Q: The target is a DUF1871 domain-containing protein from Acinetobacter pragensis: MILKIYDPFYEASMNSEERSELFIQQIQNVLLHDWDPLNIRKNSSMQDEYDAYIVDVLDILEDENATAAEIAHCLQEIEHEFLGLKKPTDRAEKAAAKIWQHFENFIA

The starting binder is a nanobody: EVQLVESGGGLVQAGESLRLSCAASGSTSGITRMGWYRQPPGKQREGVAAINSRDGEIYAESVKGRFAISKANAKNTVYLQMNSLRPEDTAVYYCKVWQSGTDYWGQGTQVTVSS

Predicted starting complex, target first:
């Protein structure tokens, strides 16, 4: 039984693919439930509307100089320039902070 | 440093097509999102279309179905195919790329659509 508590092979079974899939789901969840600039989170036919933006977030995070502010600026540009949502809000900043917290946990 | 060279602008009549090109040169490693923005006369700059590292496309509502963004990764070049042009499409068109937290802008190319 000691091998289940301290088994390097068992711990290594949590592979990077499984951790990455969880992190991607966390990003998706923040975009849909915390960011949600179109207010669509309760519409069952639109749950993937923001999925393309996961790639933009991941591209930012792959850079060694990434910051939460860069994520916020990305989301703000989508709101302002492409969705036509011109009113200032802190929606993007709050979502970026949550994504950043998930990222810090992911790389810990 | 990234340098952007835009081309393809000009004077056309309503209903005609133009294709814009923007070639990125210099230190291009790490370019992810590329896009087109425009500034109509006397108005603020607005987004037109963008494409990400996985070919995900975003369009402004005013150009959906008429404009198409594409890229050639081997050439670090982004294109904008503009069909069914209207006088309200008249603007200076700017290329922008995102690289490592920094936006790089082209100098702009004039597109004028006469009625």
């Amino acid at each position: 039984m000691i091998l289940k508590i301290y088994d390097p092979f068992y711990e290594a079974s949590m592979n990077s693919e499984e951790r990455s899939e969880l992190f991607i789901q966390q990003i998706q969840n923040v975009l849909l439930h915390d960011w949600d600039p179109l207010n669509i989170r309760k519409n069952s036919s639109m749950q993937d509307e923001y999925d393309a933006y996961i790639v933009d977030v991941l591209d930012i995070l792959e850079d060694e100089n990434a910051t939460a502010a860069e994520i916020a600026h990305c989301l703000q540009e989508i709101e302002h320039e492409f969705l036509g949502l011109k009113k200032p809000t802190d929606r993007a900043e709050k979502a970026a902070a949550k994504i950043w917290q998930h990222f810090e946990n992911f790389i810990a | 440093e990234v340098q952007l060279v835009e081309s393809g602008g000009g004077l056309v009549q309503a209903g005609e097509s133009l294709r814009l090109s923007c070639a990125a040169s210099g230190s291009t490693s790490g370019i992810t999102r590329m896009g087109w923005y425009r500034q109509p006369p006397g108005k603020q700059r607005e987004g037109v279309a963008a494409i990400n590292s996985r070919d995900g496309e975003i369009y402004a509502e005013s150009v959906k179905g008429r404009f198409a963004i594409s890229k050639a990764n081997a050439k670090n070049t982004v294109y904008l195919q503009m069909n069914s042009l209207r006088p309200e499409d008249t603007a200076v068109y700017y290329c922008k790329v995102w690289q490592s937290g920094t936006d790089y802008w082209g100098q702009g190319t004039q597109v004028t659509v006469s009625s």

What is the site like?

A: It is mostly helical and acidic. The target's Asp56, Asp59, Asp63, Glu70, Glu77 and Glu81 lie among Ala52, Tyr53, Val55, Cys74, Ile78 and Phe82. Numbering is sequential, not an antibody scheme. All structures and binding effects here come from computation, not measurement.

Q: The first round swaps I58V in CDR2 and K96Y in CDR3. Ile58 rests on the target's Tyr53 and Phe82, and Lys96 forms a salt bridge with its Glu77. What happens?

A: The modelled interface deteriorates sharply, with no reliable pose. Tyrosine cannot supply lysine's charge and valine has less reach, so either could be responsible. The start remains the incumbent, the best design so far.

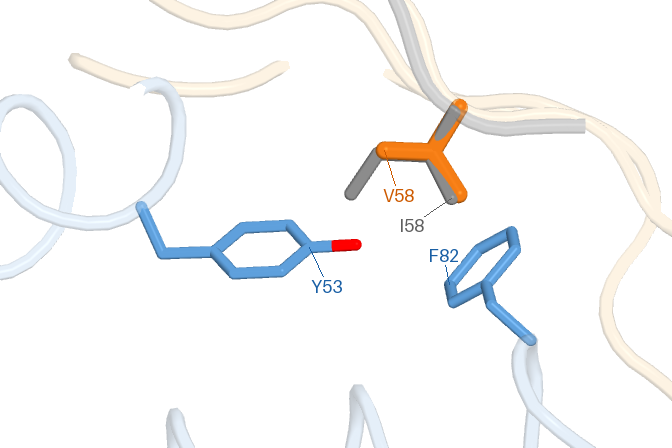
I58V overlaid on the earlier pose near Tyr53 and Phe82, with the old side chain gray, the new one orange and target residues blue. Only one of the repeated predictions is pictured each time, with dashes for its possible hydrogen bonds; the discussion ignores those that don't recur across predictions.

Q: What about G56A and W98S? Gly56 has no stable contact, while Trp98 lies against the target's Ile60, Glu70 and Cys74.

A: The modelled interface is essentially unchanged, and the incumbent stays. Ala56 grazes the target's Ala52, and Ser98 makes no lasting contact. Tryptophan's packing may contribute less than its size suggests.

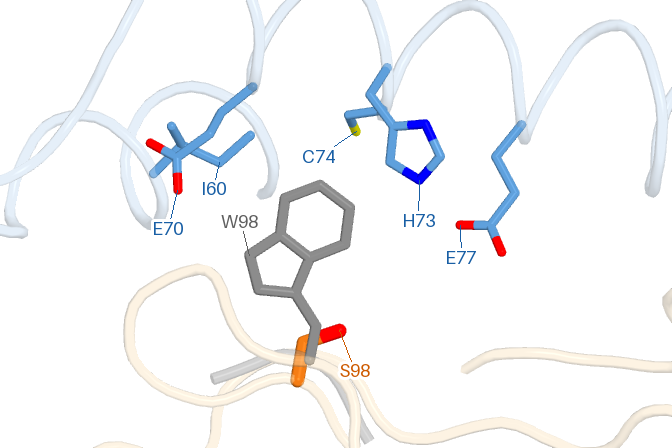
W98S near the target's Ile60, Glu70 and Cys74.

Q: And T32R, S53E and Y59D? Thr32, in CDR1, packs against the target's Asp59, Ser53 hydrogen-bonds to it, and the binder's Tyr59 brushes the target's Phe82.

A: This set is computed to be strongly unfavorable, and its placement is uncertain. Adding two carboxylates near an acidic surface plausibly causes repulsion.

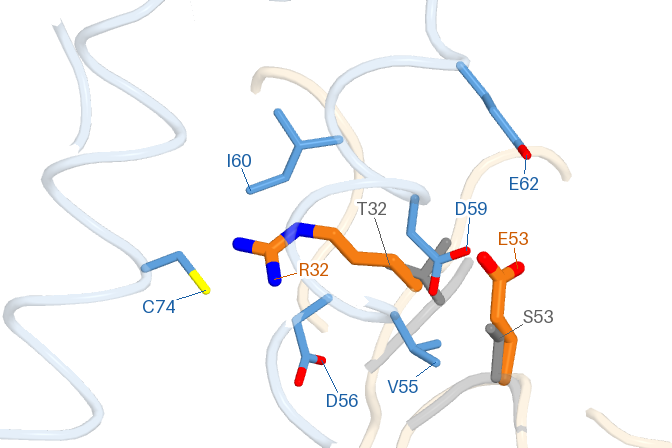
T32R and S53E overlaid on the earlier pose near the target's Asp56 and Asp59.

Q: Next come A50S, Y59A and S100A. Ala50 packs against the target's Phe82, Tyr59 brushes it, and Ser100 hydrogen-bonds to the target's Asp63.

A: The modelled interface improves, making this the incumbent. Ser50 and Ala59 only skim Phe82, as Ala100 does Asp63 and Glu70. The binder's Ile58 gains packing on the target's Ile78, while Arg33 loses its salt bridge to the target's Glu77. These contacts do not readily explain the gain.

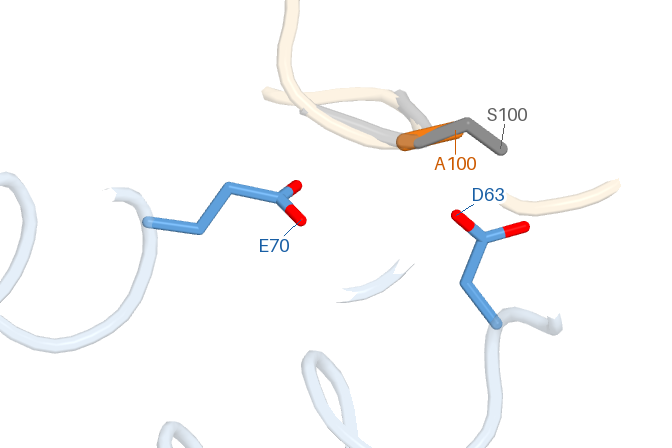
S100A beside the target's Asp63 and Glu70.

Q: How do W98R and A100M fare? Trp98 now rests on the target's Glu70 and His73, and Ala100 skims its Asp63 and Glu70.

A: They are computed to be unfavorable. Arg98 forms a salt bridge with the target's Glu77, and Met100 grazes Asp63. However, the binder's Asp103 approaches Glu77, and Gly47 loses its backbone hydrogen bond to the target's Glu81. That repulsion and lost bond may outweigh the new bridge.

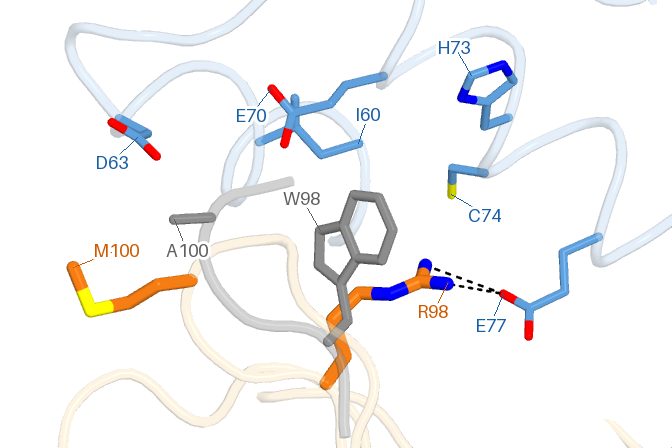
W98R and A100M near the target's Asp63, Glu70, His73 and Glu77.

Q: Consider T32Y, G56L and I58E. Thr32 meets the target's Asp59, Gly56 grazes its Ala52, and Ile58 covers its Tyr53, Ile78 and Phe82.

A: The modelled interface deteriorates greatly despite added contacts. Tyr32 spreads over the target's Asp56, Asp59, Ile60 and Cys74, and Leu56 packs on Ala52. Glu58 hydrogen-bonds to Tyr53 and retains Phe82 but loses Ile78. Placing a charge in that hydrophobic patch may be the cost.

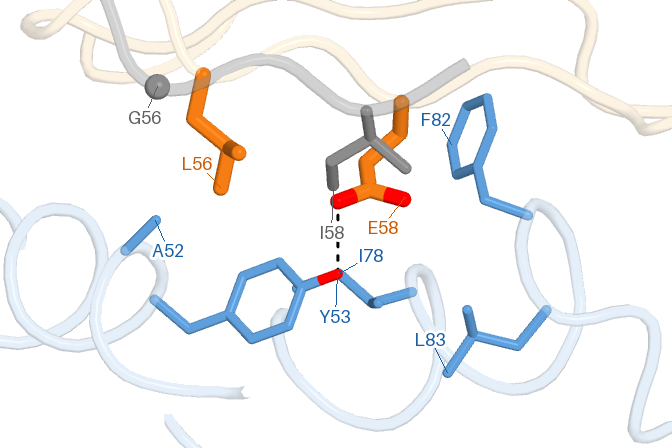
I58E and G56L near the target's Ala52, Tyr53, Ile78 and Phe82.

Q: What of S53Y, R54P and G101Y? Ser53 bonds to the target's Asp59, Arg54 leans on its Val55, and Gly101's backbone bonds to its Glu70.

A: The combination is computed to be highly unfavorable, without a trustworthy pose. Proline restricts the backbone, and replacing glycine removes flexibility, so either loop might be distorted.

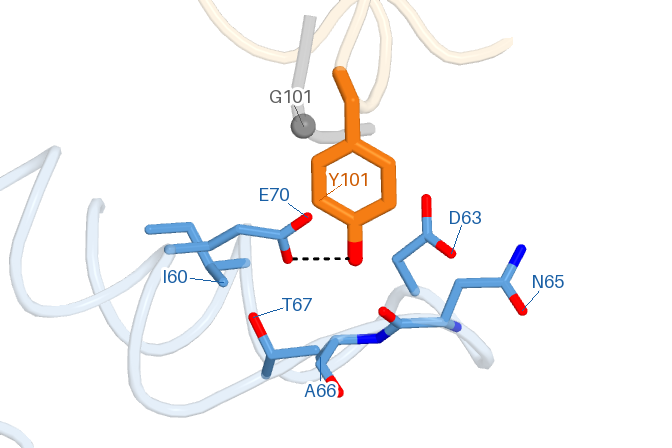
G101Y near the target's Asp63 and Glu70.

Q: Then R33N, W98M and A100K? Arg33 forms a salt bridge with the target's Asp56, Trp98 rests on its Glu70 and His73, and Ala100 skims its Asp63 and Glu70.

A: The modelled interface deteriorates severely, and the binder's position is unresolved. Since a design with Ser98 held level, losing the charge at binder position 33 is a likelier cause than losing tryptophan, though untested alone.

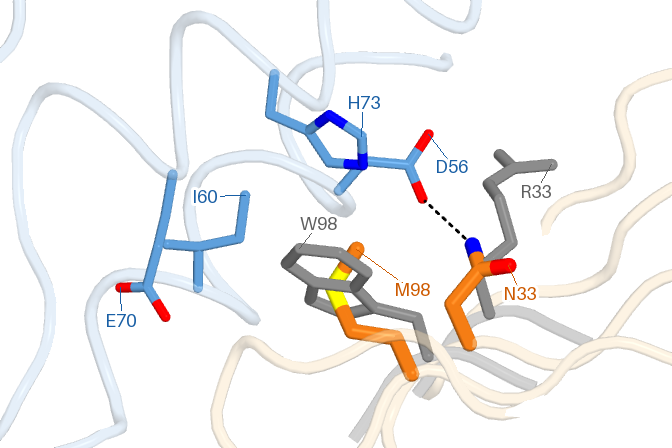
W98M and R33N near the target's Asp56, Glu70 and His73.

Q: How about R33K and S50Y? Arg33 pairs with the target's Asp56, and Ser50 just reaches its Phe82.

A: The pair is computed to be strongly favorable and becomes the incumbent. Lys33 keeps the salt bridge and packs against Asp56. Tyr50 hydrogen-bonds to Asp56 and packs on both it and Phe82. Trp98 gains a hydrogen bond and packing with the target's Glu77, while Asn52 releases Asp56 and Ile58 leaves Ile78. Tyrosine probably suits this spot by offering a ring to the aromatic neighbor and a hydroxyl to the acid, but the two swaps cannot be credited separately.

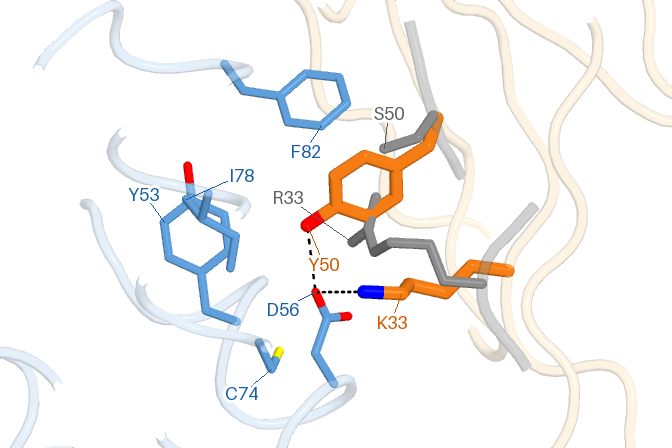
S50Y and R33K near the target's Asp56 and Phe82.

Q: Take T32V and S53Y. Both original residues contact the target's Asp59, Thr32 by packing and Ser53 by a hydrogen bond.

A: Here the modelled interface deteriorates badly, leaving no dependable pose. Valine lacks threonine's hydroxyl, and tyrosine holds its own much farther out than serine, perhaps leaving Asp59 without a partner.

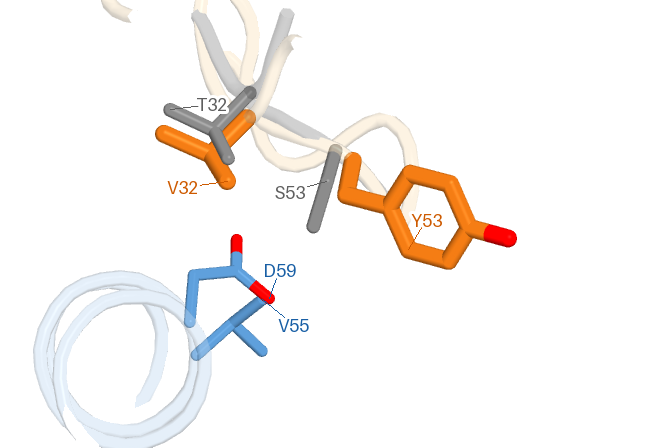
S53Y and T32V near the target's Val55 and Asp59.

Q: And N52K with I58F? Asn52 hydrogen-bonds to the backbone of the target's Ala52 and packs on its Val55. Ile58 rests on its Tyr53 and Phe82.

A: These are computed to be very unfavorable, with placement in doubt. Lysine may overshoot the backbone that asparagine reaches, or phenylalanine may crowd the aromatic patch.

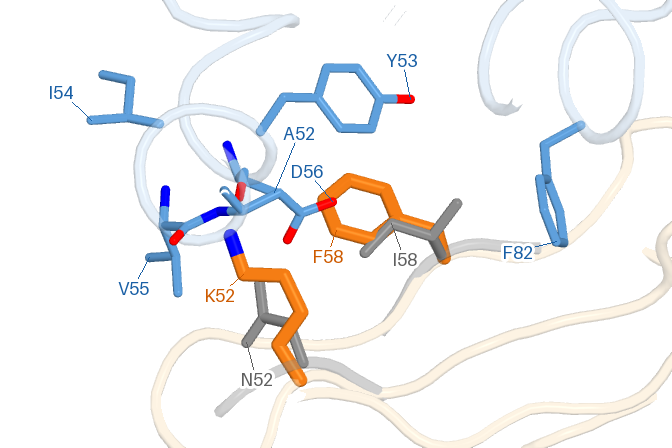
N52K and I58F overlaid on the earlier pose near the target's Ala52, Tyr53, Val55 and Phe82.

Q: What follows from Y50K and A59W? Tyr50 spans the target's Asp56 and Phe82, and Ala59 grazes Phe82.

A: No convincing pose emerges, and the modelled interface deteriorates heavily. Lysine could pair with aspartate but lacks a ring for Phe82, and tryptophan adds bulk nearby.

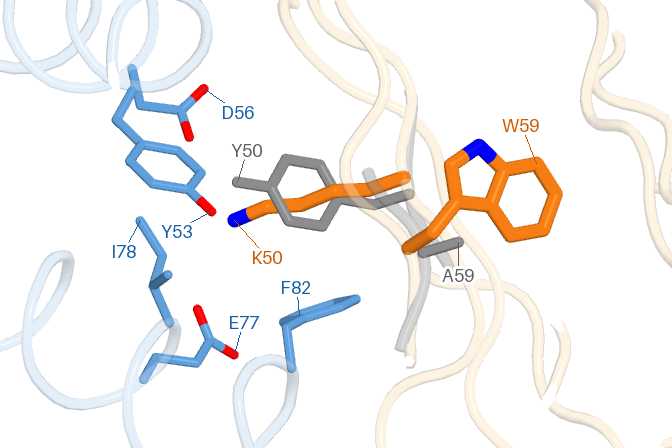
Y50K and A59W near the target's Asp56 and Phe82.

Q: Now T32R, N52L and R54V? Thr32 touches the target's Asp59, Asn52 bonds to its Ala52 backbone, and both Asn52 and Arg54 pack on its Val55.

A: The trio is computed to be deeply unfavorable, and the pose is unreliable. Leucine's side chain cannot make asparagine's hydrogen bond, which may matter, and arginine may be too long at position 32.

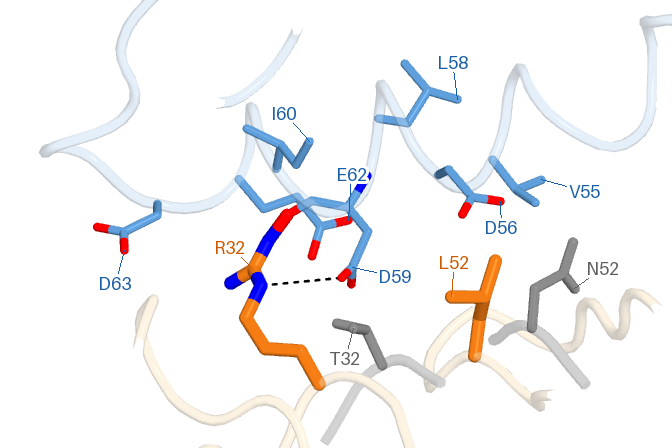
N52L and T32R near the target's Val55, Asp56 and Asp59.

Q: What about Y50M and S53I? Tyr50 hydrogen-bonds to the target's Asp56 and packs on its Phe82, while Ser53 bonds to its Asp59.

A: The modelled interface deteriorates markedly and has no settled pose. Both swaps remove a hydroxyl that served an aspartate, a plausible reason.

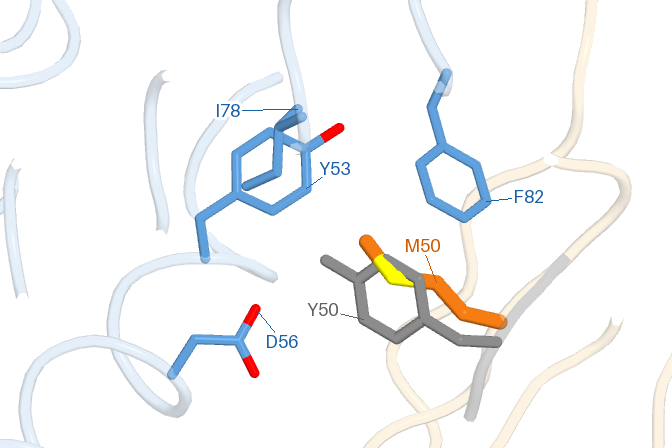
Y50M near the target's Asp56 and Phe82.

Q: And T32Y with N52K? Thr32 sits against the target's Asp59, and Asn52 engages its Ala52 and Val55.

A: They are computed to be strongly unfavorable, with no credible placement. Both side chains grow, possibly beyond the room along this helix.

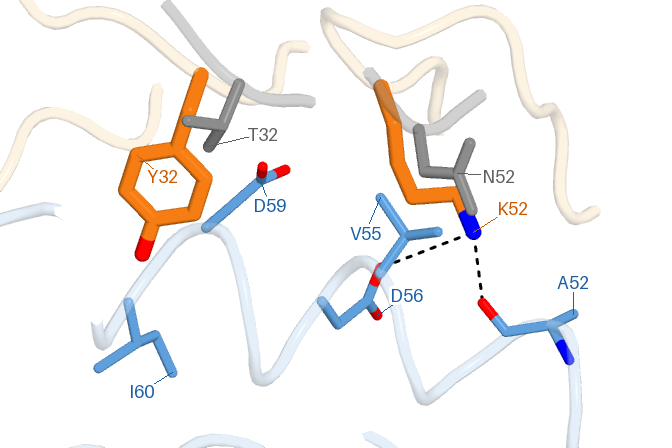
N52K and T32Y near the target's Ala52, Val55 and Asp59.

Q: How do N52Y and S53W do? Asn52 bonds to the target's Ala52 backbone, and Ser53 to its Asp59.

A: The modelled interface deteriorates steeply, and the pose is uncertain. Two adjacent aromatics probably cannot fit where short polar residues made close hydrogen bonds.

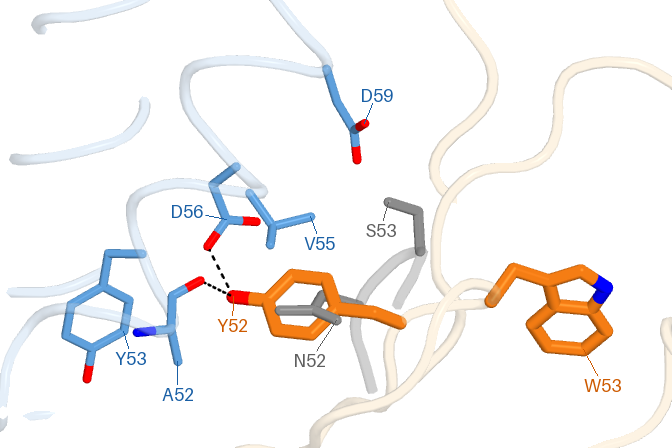
N52Y and S53W near the target's Ala52, Val55 and Asp59.

Q: Which design is best overall?

A: The incumbent carrying R33K, A50Y, Y59A and S100A is computed to be far more favorable than the start, with a confidently predicted interface: EVQLVESGGGLVQAGESLRLSCAASGSTSGITKMGWYRQPPGKQREGVAYINSRDGEIAAESVKGRFAISKANAKNTVYLQMNSLRPEDTAVYYCKVWQAGTDYWGQGTQVTVSS

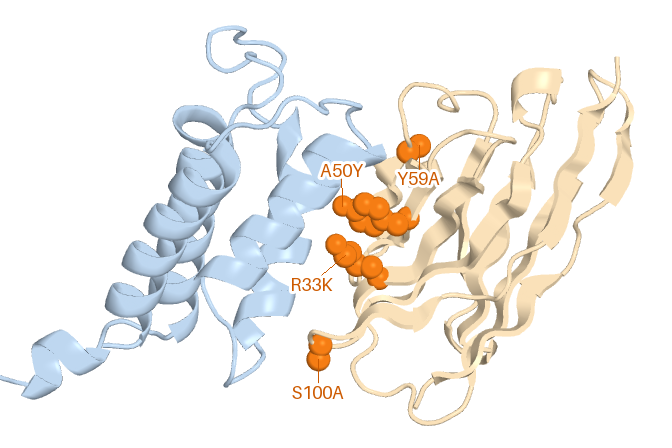
The final complex, with the target pale blue, the binder pale orange and side chains that differ from the start as orange spheres.

Q: What does this target want from a binder?

A: The predictions favor positive charges and hydrogen-bond donors placed against its acids. The binder's Lys33 and Tyr50 engage the target's Asp56, while Lys96, Trp98 and framework Tyr37 engage its Glu77. The binder's Tyr37, Tyr50 and Ile58 cover the target's Phe82 with rings or hydrophobic side chains, and Gly47's backbone bonds to its Glu81.

Along the target's helix from Ala52 to Asp59, the predictions favor the binder's short, polar Thr32, Asn52 and Ser53, with Arg54 resting on the target's Val55. They disfavor bulky or hydrophobic replacements for those three short residues, new acids at binder positions 53 or 58, and losing the charge at 33 or 96. Every round combines swaps, so these individual preferences remain inferences.